# Editing a nanobody against a NIPSNAP protein

Target, a NIPSNAP protein from Pseudomonadota: MSNSLWIHYARPRPHWYRLSETERREKQARWDQLAKQAIQAGAARIGVYHIRGQHDFQTVELWHFPDAEAAFAHWANLTAAAYNEWFAFSNNIGLPLENSAYEHAGS

Starting nanobody, numbered sequentially along the chain: QVQLVESGGGLVQAGGSLRLACIASGRTQVIELVAWFRQAPGKEREFVAAIEWFSGSTYYGESVKGRFTISRDNAKNTVYLQMNRLKPEDTAVYFCAADLVLSPQRSEPSVYDFWGQGTQVTVSS

Here is the predicted structure of the unmutated complex.
């Protein structure tokens, strides 16, 4: 199974900060449950970081998924759970840089 | 699949010390947080301590702060709980648990997906 990289940039929207601590915890617990489901199905979260060098987002998460379809499914599940209402985000899906193109050049 | 096995429990006199070990196996690379909980008969599980996999940051329940130390041995996939100045009130079954995300609700048993079988610690007067 190939590893697909999922790069998830995020920043809380201003109205996130107006929620009570209890309300924020409840929403985060729902998204954490989705993350656990993805991990149990074969994904791996490599890390979560504060980012520097650009202004649009506050954090980045790096994940490996079994394939691109699994990454898109997780993205869709977050959206269905209203993640985009509370967080601005951007995603990239990276595929392995394949050596087979160089090994098969001239074929 | 993550498997956790505790060891190091036993009988000890008040004021004594024990070191518990939690050995992780399986897909240990997805573990982000490991915690110890304890349960005395007739009581709910109580948070004891937790350690973050990457940073090594540690967290303690108020009843054990200053007496217990949680640590991790990277080479052995093992988390330790050093328990000093033990009291009869520390008598319980001690469980280790693993979380696949870094949940802020680290003191809540419900956020942990994998649990050991537990090891008995008995502190006599």
């Amino acid at each position: 199974m190939s590893n697909s990289l999922w790069i998830h940039y995020a920043r809380p929207r201003p109205h996130w900060y107006r929620l009570s601590e209890t309300e924020r915890r409840e929403k985060q617990a729902r998204w954490d449950q989705l993350a656990k489901q993805a991990i149990q199905a074969g994904a791996a979260r490599i890390g979560v970081y504060h980012i520097r060098g650009q202004h649009d987002f506050q954090t980045v998460e790096l994940w490996h998924f079994p394939d691109a379809e699994a990454a898109f499914a997780h993205w869709a599940n977050l959206t269905a759970a209203a993640y985009n209402e509370w967080f601005a985000f951007s995603n990239n899906i990276g595929l392995p840089l394949e050596n087979s193109a160089y090994e098969h050049a001239g074929s | 699949q993550v498997q956790l096995v505790e060891s190091g429990g036993g009988l000890v006199q008040a004021g004594g010390s024990l070191r518990l070990a939690c050995i992780a196996s399986g897909r240990t690379q997805v573990i982000e947080l490991v915690a110890w909980f304890r349960q005395a008969p007739g009581k709910e599980r109580e948070f004891v301590a937790a350690i973050e996999w990457f940073s090594g940051s540690t967290y303690y329940g108020e009843s054990v702060k200053g007496r217990f130390t949680i640590s991790r041995d990277n080479a052995k996939n093992t988390v330790y709980l050093q328990m000093n100045r033990l009291k009869p009130e520390d008598t319980a079954v001690y469980f280790c648990a693993a979380d696949l995300v870094l949940s802020p609700q680290r003191s809540e048993p419900s956020v942990y997906d994998f649990w050991g079988q537990g090891t008995q610690v008995t502190v006599s007067s």

Every structure and binding effect here is a model's prediction, and none is an experimental finding.

## Around the target's K36 and I39

Trial 1 edits the starting nanobody, our first template: E to N at position 32, F to L at 54, V to A at 111 and D to Y at 113. E32 forms a salt bridge with target R45, and F54 has no steady partner. D113 bridges to target K36, which also hydrogen-bonds to V111's backbone.

These edits yield a much looser predicted binder, with no reliable pose. Losing both acidic groups is a likely cause.

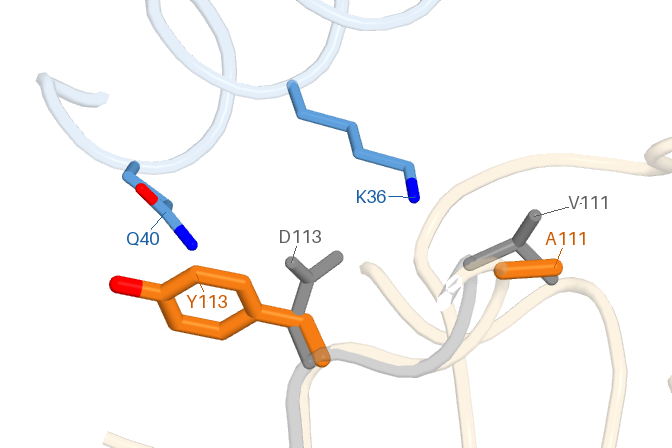
Edits D to Y at 113 and V to A at 111, overlaid on the template's pose near target K36 and Q40, with old side chains gray, new ones orange and target residues blue. Throughout, dashed lines are the polar contacts of just the one model drawn; a bond that most other predictions lack is treated as absent in the text.

Trial 2 takes L to Y at position 100, L to N at 102, V to A at 111 and D to L at 113. L100 rests against target I39 and Q40, L102 grazes target R45, and the other two hold K36.

This binder is predicted to bind far more weakly. Its placement is uncertain, but leucine clearly cannot replace aspartate's charge.

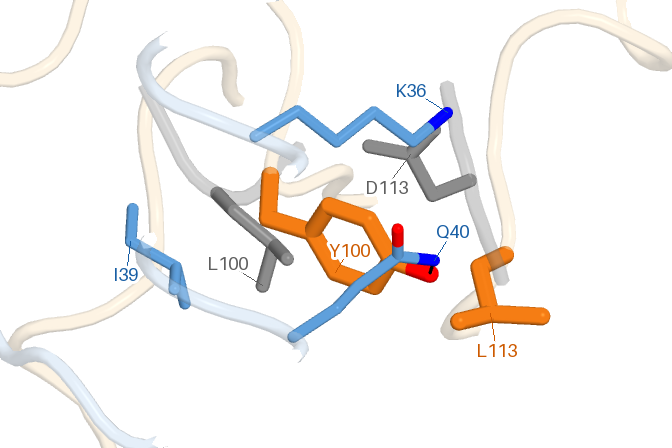
L to Y at 100 and D to L at 113, beside target K36, I39 and Q40.

Trial 3 changes D to W at position 113, the partner of target K36, and F to M at 114, which brushes target Q40.

The pair is predicted to be very detrimental, and the pose becomes unreliable. Since F114 makes so little contact, we suspect the lost salt bridge.

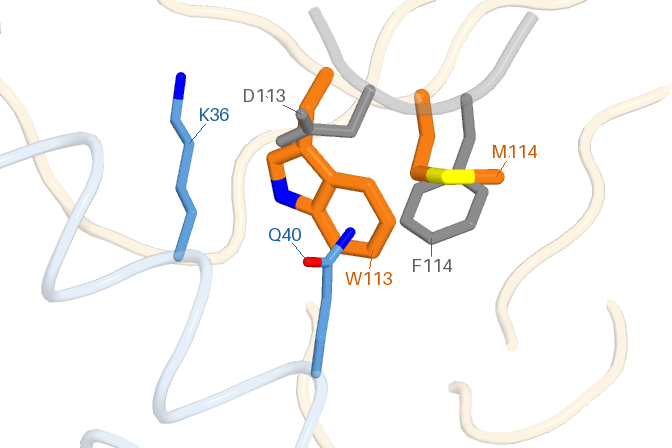
D to W at 113 and F to M at 114, near target K36 and Q40.

Trial 4 makes R to N at position 27 and V to L at 111, beside target K36. R27, in CDR1, lies against target G42 and hydrogen-bonds to the backbone of I39 and A43.

We get a much looser predicted binder that the model cannot place. Asparagine may be too short to reach that backbone.

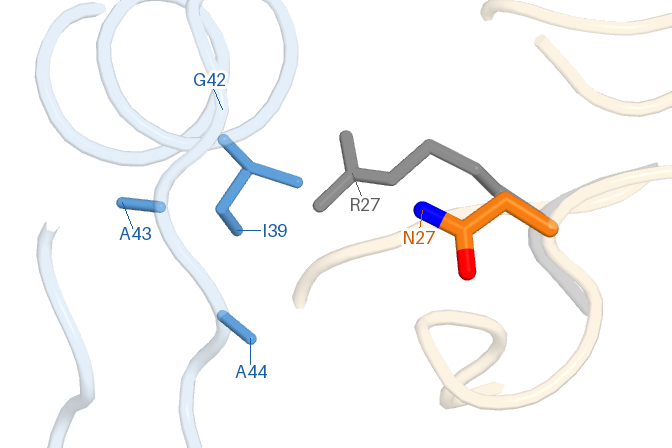
R to N at 27, overlaid on the template's pose by target I39 and G42 to A44.

Trial 5 tries R to Q at position 27 and D to S at 113, which hold the target's backbone and K36, respectively.

Predicted binding is far weaker, without a trustworthy pose. Both replacements are polar but shorter and uncharged, so polarity alone seems insufficient.

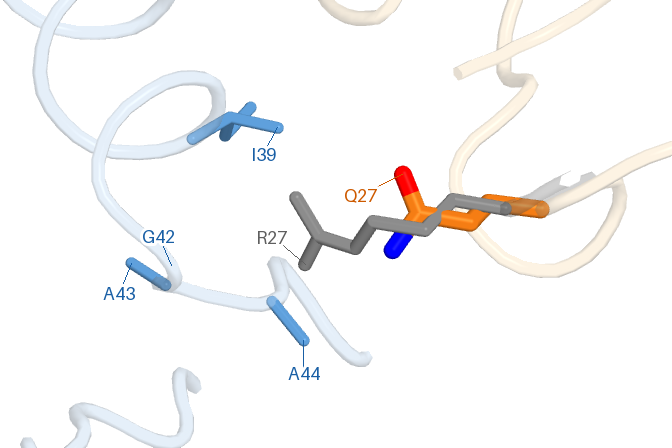
R to Q at 27, near target I39 and G42 to A44.

## The CDR3 loop and the target's R25

Trial 6 brings F to N at position 54, P to L at 104, Q to D at 105 and R to Y at 106. P104 skims target D32, Q105 skims target R25 and A29, and the others have no steady contact.

The set is predicted to be about neutral, and the template stays. L104 now leans on target R25 and D105 forms a salt bridge with it, so new contacts do not guarantee a gain.

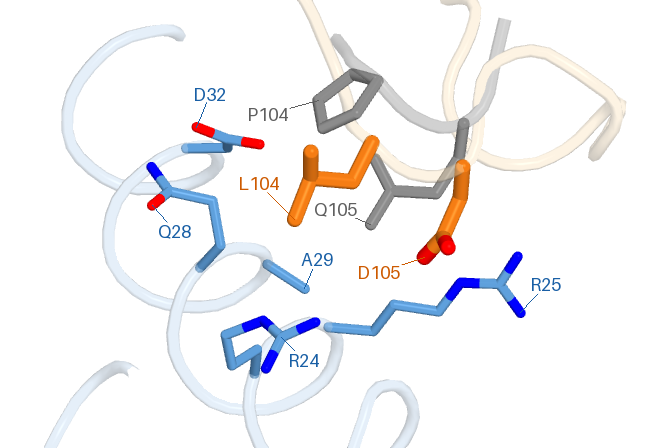
P to L at 104 and Q to D at 105, with target R24, R25, Q28, A29 and D32.

Trial 7 changes R to H at position 27, the link to the target's backbone, and L to I at 100, against target I39 and Q40.

This yields a much looser predicted binder with no dependable pose. Histidine lacks arginine's reach, though isoleucine's different branching could also matter.

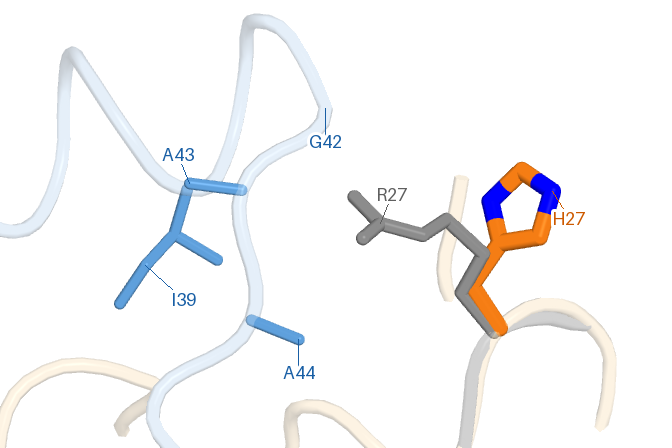
R to H at 27, overlaid on the template's pose by target I39 and G42 to A44.

Trial 8 makes P to W at position 104, Q to D at 105, R to Y at 106 and E to K at 108. The first two lightly touch the target, at D32 and at R25 and A29; the others have no steady partner.

This binder is predicted to bind more strongly, and becomes the template. W104 lies against target R25 and Q28, D105 bridges to R25, and Y106 and K108 stay free. The binder's F54 settles onto the target strand at R45 to G47, while V101 loses target D32. Tryptophan's broad ring plausibly covers more helix than trial 6's leucine, but that trial also differs at 54 and 108.

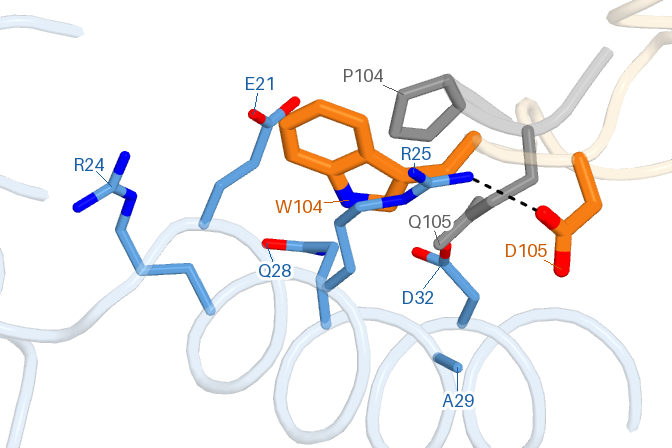
P to W at 104 and Q to D at 105, with target E21, R24, R25, Q28, A29 and D32.

Trial 9 combines R to S at position 27, V to N at 101, V to D at 111 and D to Q at 113. R27 holds the target's backbone, V101 sits against target A35 and K36, and the last two also engage K36.

The combination is predicted to be very detrimental, leaving the pose uncertain. An acid at 111 apparently cannot offset so many disturbed contacts.

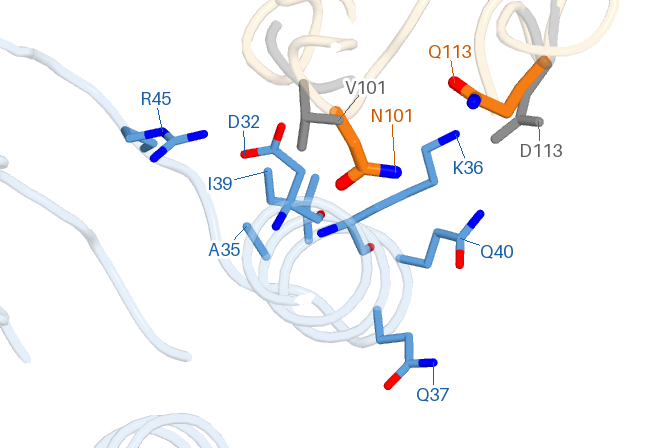
V to N at 101 and D to Q at 113, overlaid on the template's pose near target D32, A35, K36, I39 and Q40.

Trial 10 takes Q to Y at position 29, W to P at 104, D to R at 105 and Y to R at 106. Q29 grazes target R45, W104 covers target R25 and Q28, D105 pairs with R25, and Y106 is free.

The result is a much looser predicted binder, not reliably docked. The ring is gone, and arginine at 105 would probably repel target R25.

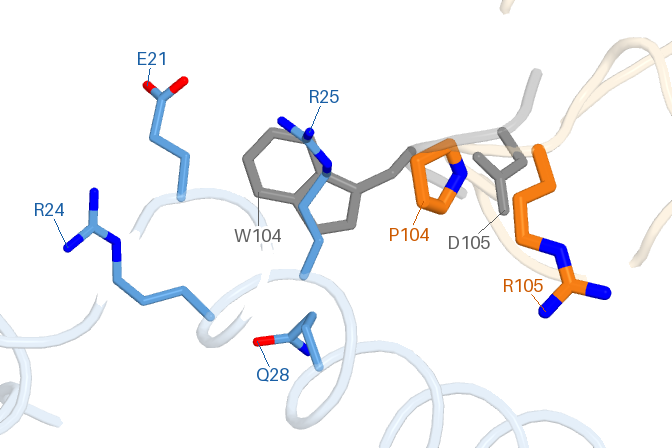
W to P at 104 and D to R at 105, near target E21, R24, R25 and Q28.

## The target's strand and the loop before it

Trial 11 makes R to K at position 27, F to Y at 54, S to I at 103 and D to S at 113. F54 covers target R45 to V48, S103 brushes target D32, and R27 and D113 hold the target's backbone and K36.

Predicted binding is far weaker, and no pose is convincing. Lysine keeps the charge but lacks arginine's forked hydrogen-bonding head, one of several possible causes.

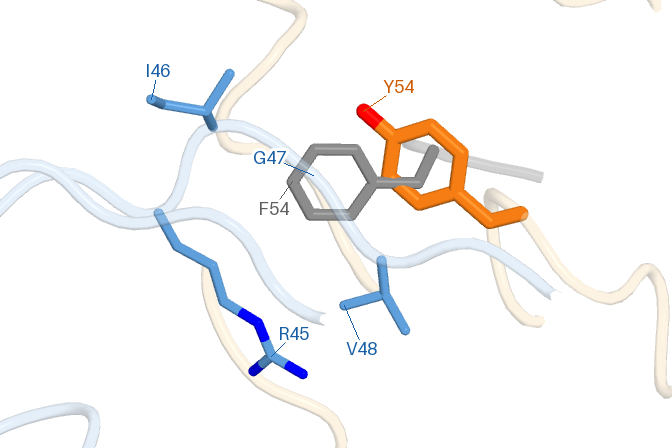
F to Y at 54, beside target R45 to V48.

Trial 12 changes F to P at position 54, on the target's strand, and L to I at 100, against target I39.

These edits are predicted to be very detrimental, with no settled pose. Proline removes the flat ring and may distort CDR2, but isoleucine at 100 also features in trial 7's loss.

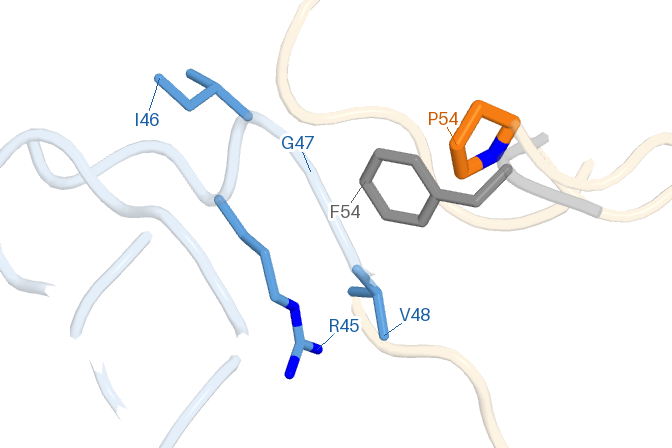
F to P at 54, overlaid on the template's pose by target R45 to V48.

Trial 13 tries R to W at position 27, F to Y at 54, L to I at 102 and D to Y at 113. The old residues meet the target's backbone, its strand, D32 (lightly) and K36, respectively.

This yields a much looser predicted binder of uncertain placement. Aromatic bulk seems a poor substitute for the charged groups.

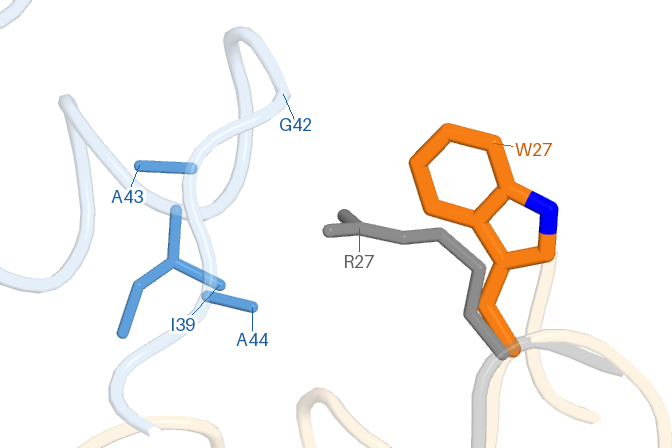
R to W at 27, overlaid on the template's pose by target I39 and G42 to A44.

Trial 14 makes R to G at position 27, by the target's loop, and V to A at 30, which nestles against target I39 and A44.

The binder is expected to bind far more weakly, and the model cannot place it. Trimming both side chains probably removes most of CDR1's grip here.

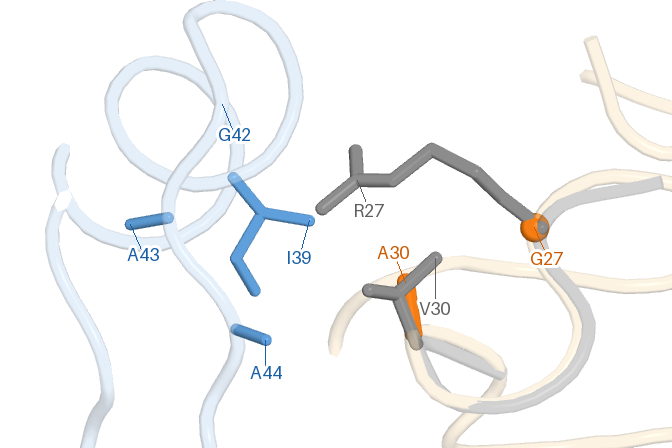
R to G at 27 and V to A at 30, overlaid on the template's pose by target I39 and G42 to A44.

Trial 15 brings R to G at position 27, E to R at 32, L to D at 100 and D to Y at 105. The old residues engage the target's backbone, R45, I39 and R25, respectively.

The set is predicted to be very detrimental, again without a credible pose. It removes both salt-bridge acids and would put a charge against nonpolar I39, any of which might hurt.

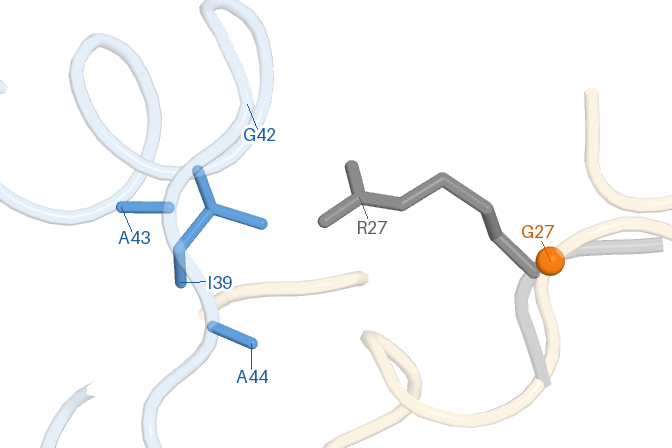
R to G at 27, overlaid on the template's pose by target I39 and G42 to A44.

## Across the CDR loops

Trial 16 changes Q to N at position 29 and L to A at 102. The old residues only graze the target, at R45 and D32.

This yields a much tighter predicted binder, our new template. N29 skims target A44 and A102 skims target D32, which hardly explains the gain. Elsewhere, V101 regains that aspartate and W104 adds a backbone hydrogen bond with target R25. Perhaps the smaller alanine lets CDR3 settle, though its effect is not isolated.

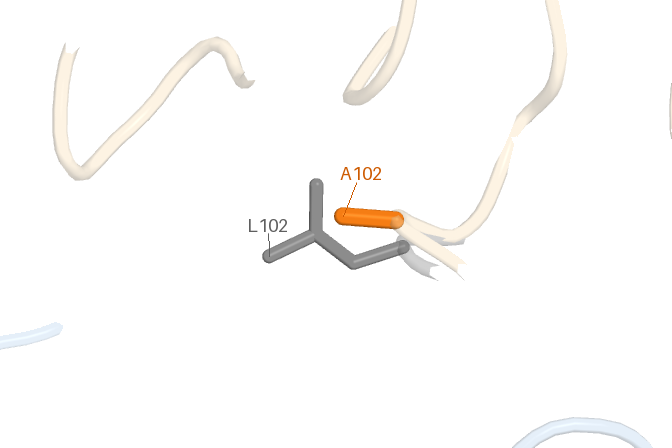
L to A at 102, with no target residue close enough to draw.

Trial 17 takes F to W at position 54, on the target's strand, and A to L at 102, which brushes target D32.

Predicted binding is far weaker. W54 loses steady contact while L102 still brushes D32. L100 lets go of target K36, and W104 loses its hydrogen bond. Tryptophan may be too large for the strand site, and leucine may undo CDR3's settling.

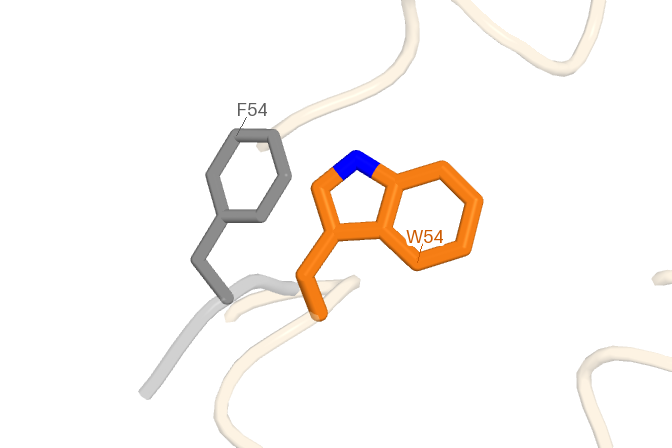
F to W at 54, with the template overlaid on the new pose and no target residue close enough to draw.

Trial 18 combines R to Y at position 27, F to G at 54, D to Q at 99 and L to R at 100. R27 and F54 hold the target's loop and strand, D99 bridges to target K36, and L100 lies against K36 and I39.

The edits are predicted to be very detrimental, and the pose is unresolved. Among other losses, K36 would face a positive neighbor while losing an acidic partner.

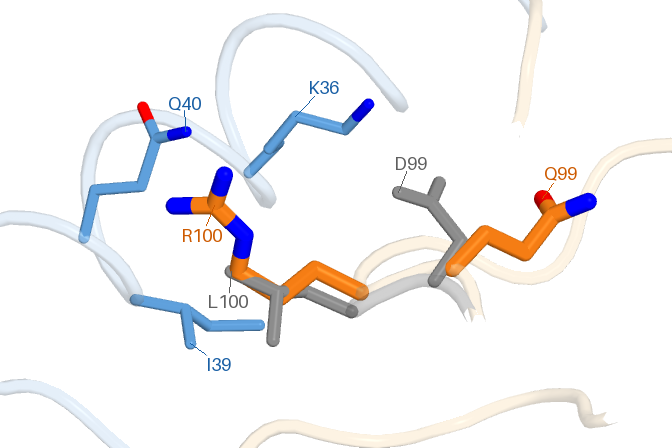
L to R at 100 and D to Q at 99, overlaid on the template's pose near target K36, I39 and Q40.

Trial 19 restores starting residues: N to Q at position 29, W to P at 104, D to Q at 105 and K to E at 108. N29 skims target A44, W104 covers target R24, R25 and Q28, D105 bridges to R25, and K108 is free.

This yields a looser predicted binder. P104 and Q105 merely graze target D32 and R25, and the other two have no steady contact. Losing the ring and salt bridge is the likely cost.

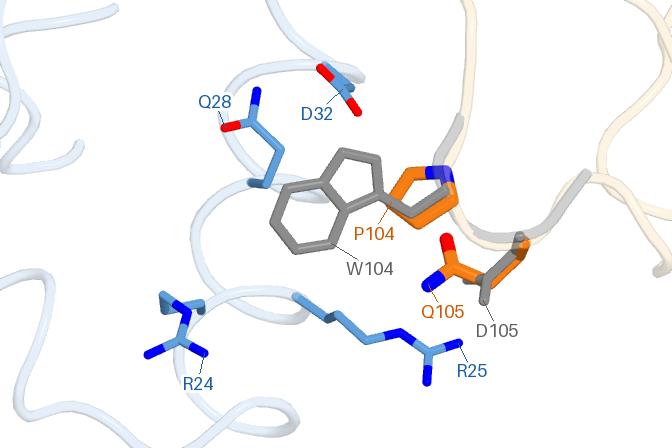
W to P at 104 and D to Q at 105, with target R24, R25, Q28 and D32.

## What this target wants

The best design comes from trial 16, carries trial 8's edits too, and is predicted to bind far better than the start: QVQLVESGGGLVQAGGSLRLACIASGRTNVIELVAWFRQAPGKEREFVAAIEWFSGSTYYGESVKGRFTISRDNAKNTVYLQMNRLKPEDTAVYFCAADLVASWDYSKPSVYDFWGQGTQVTVSS

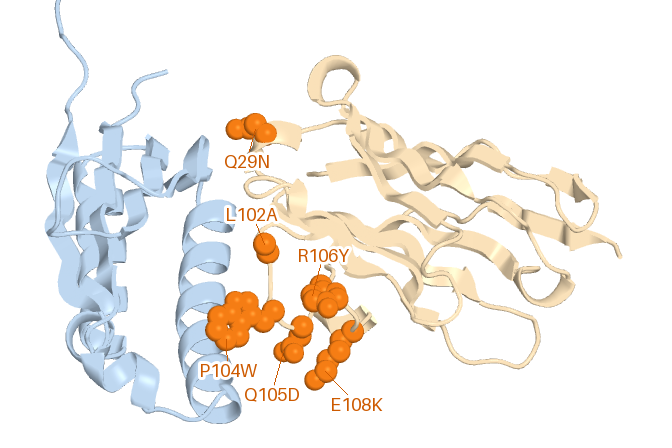
The final complex, with the target pale blue, the binder pale orange and side chains that differ from the start as orange spheres.

The predictions favor acids facing the target's positive charges: binder E32 for R45, D99 and D113 for K36, and D105 for R25. They favor arginine at 27, hydrogen-bonding to the backbone where the target's helix runs into a loop.

They also favor fitted nonpolar side chains: binder V30, L100 and V101 along the target's A35 to A44 stretch, F54 on its strand, and W104 over its R24, R25 and Q28. Shorter residues at 29 and 102 do well together.

Avoid replacing R27 or D113, reversing the acidic charges, or charging position 100, and be wary of altering F54 once it meets the strand. Every trial changes several residues, so these preferences are inferred from combinations.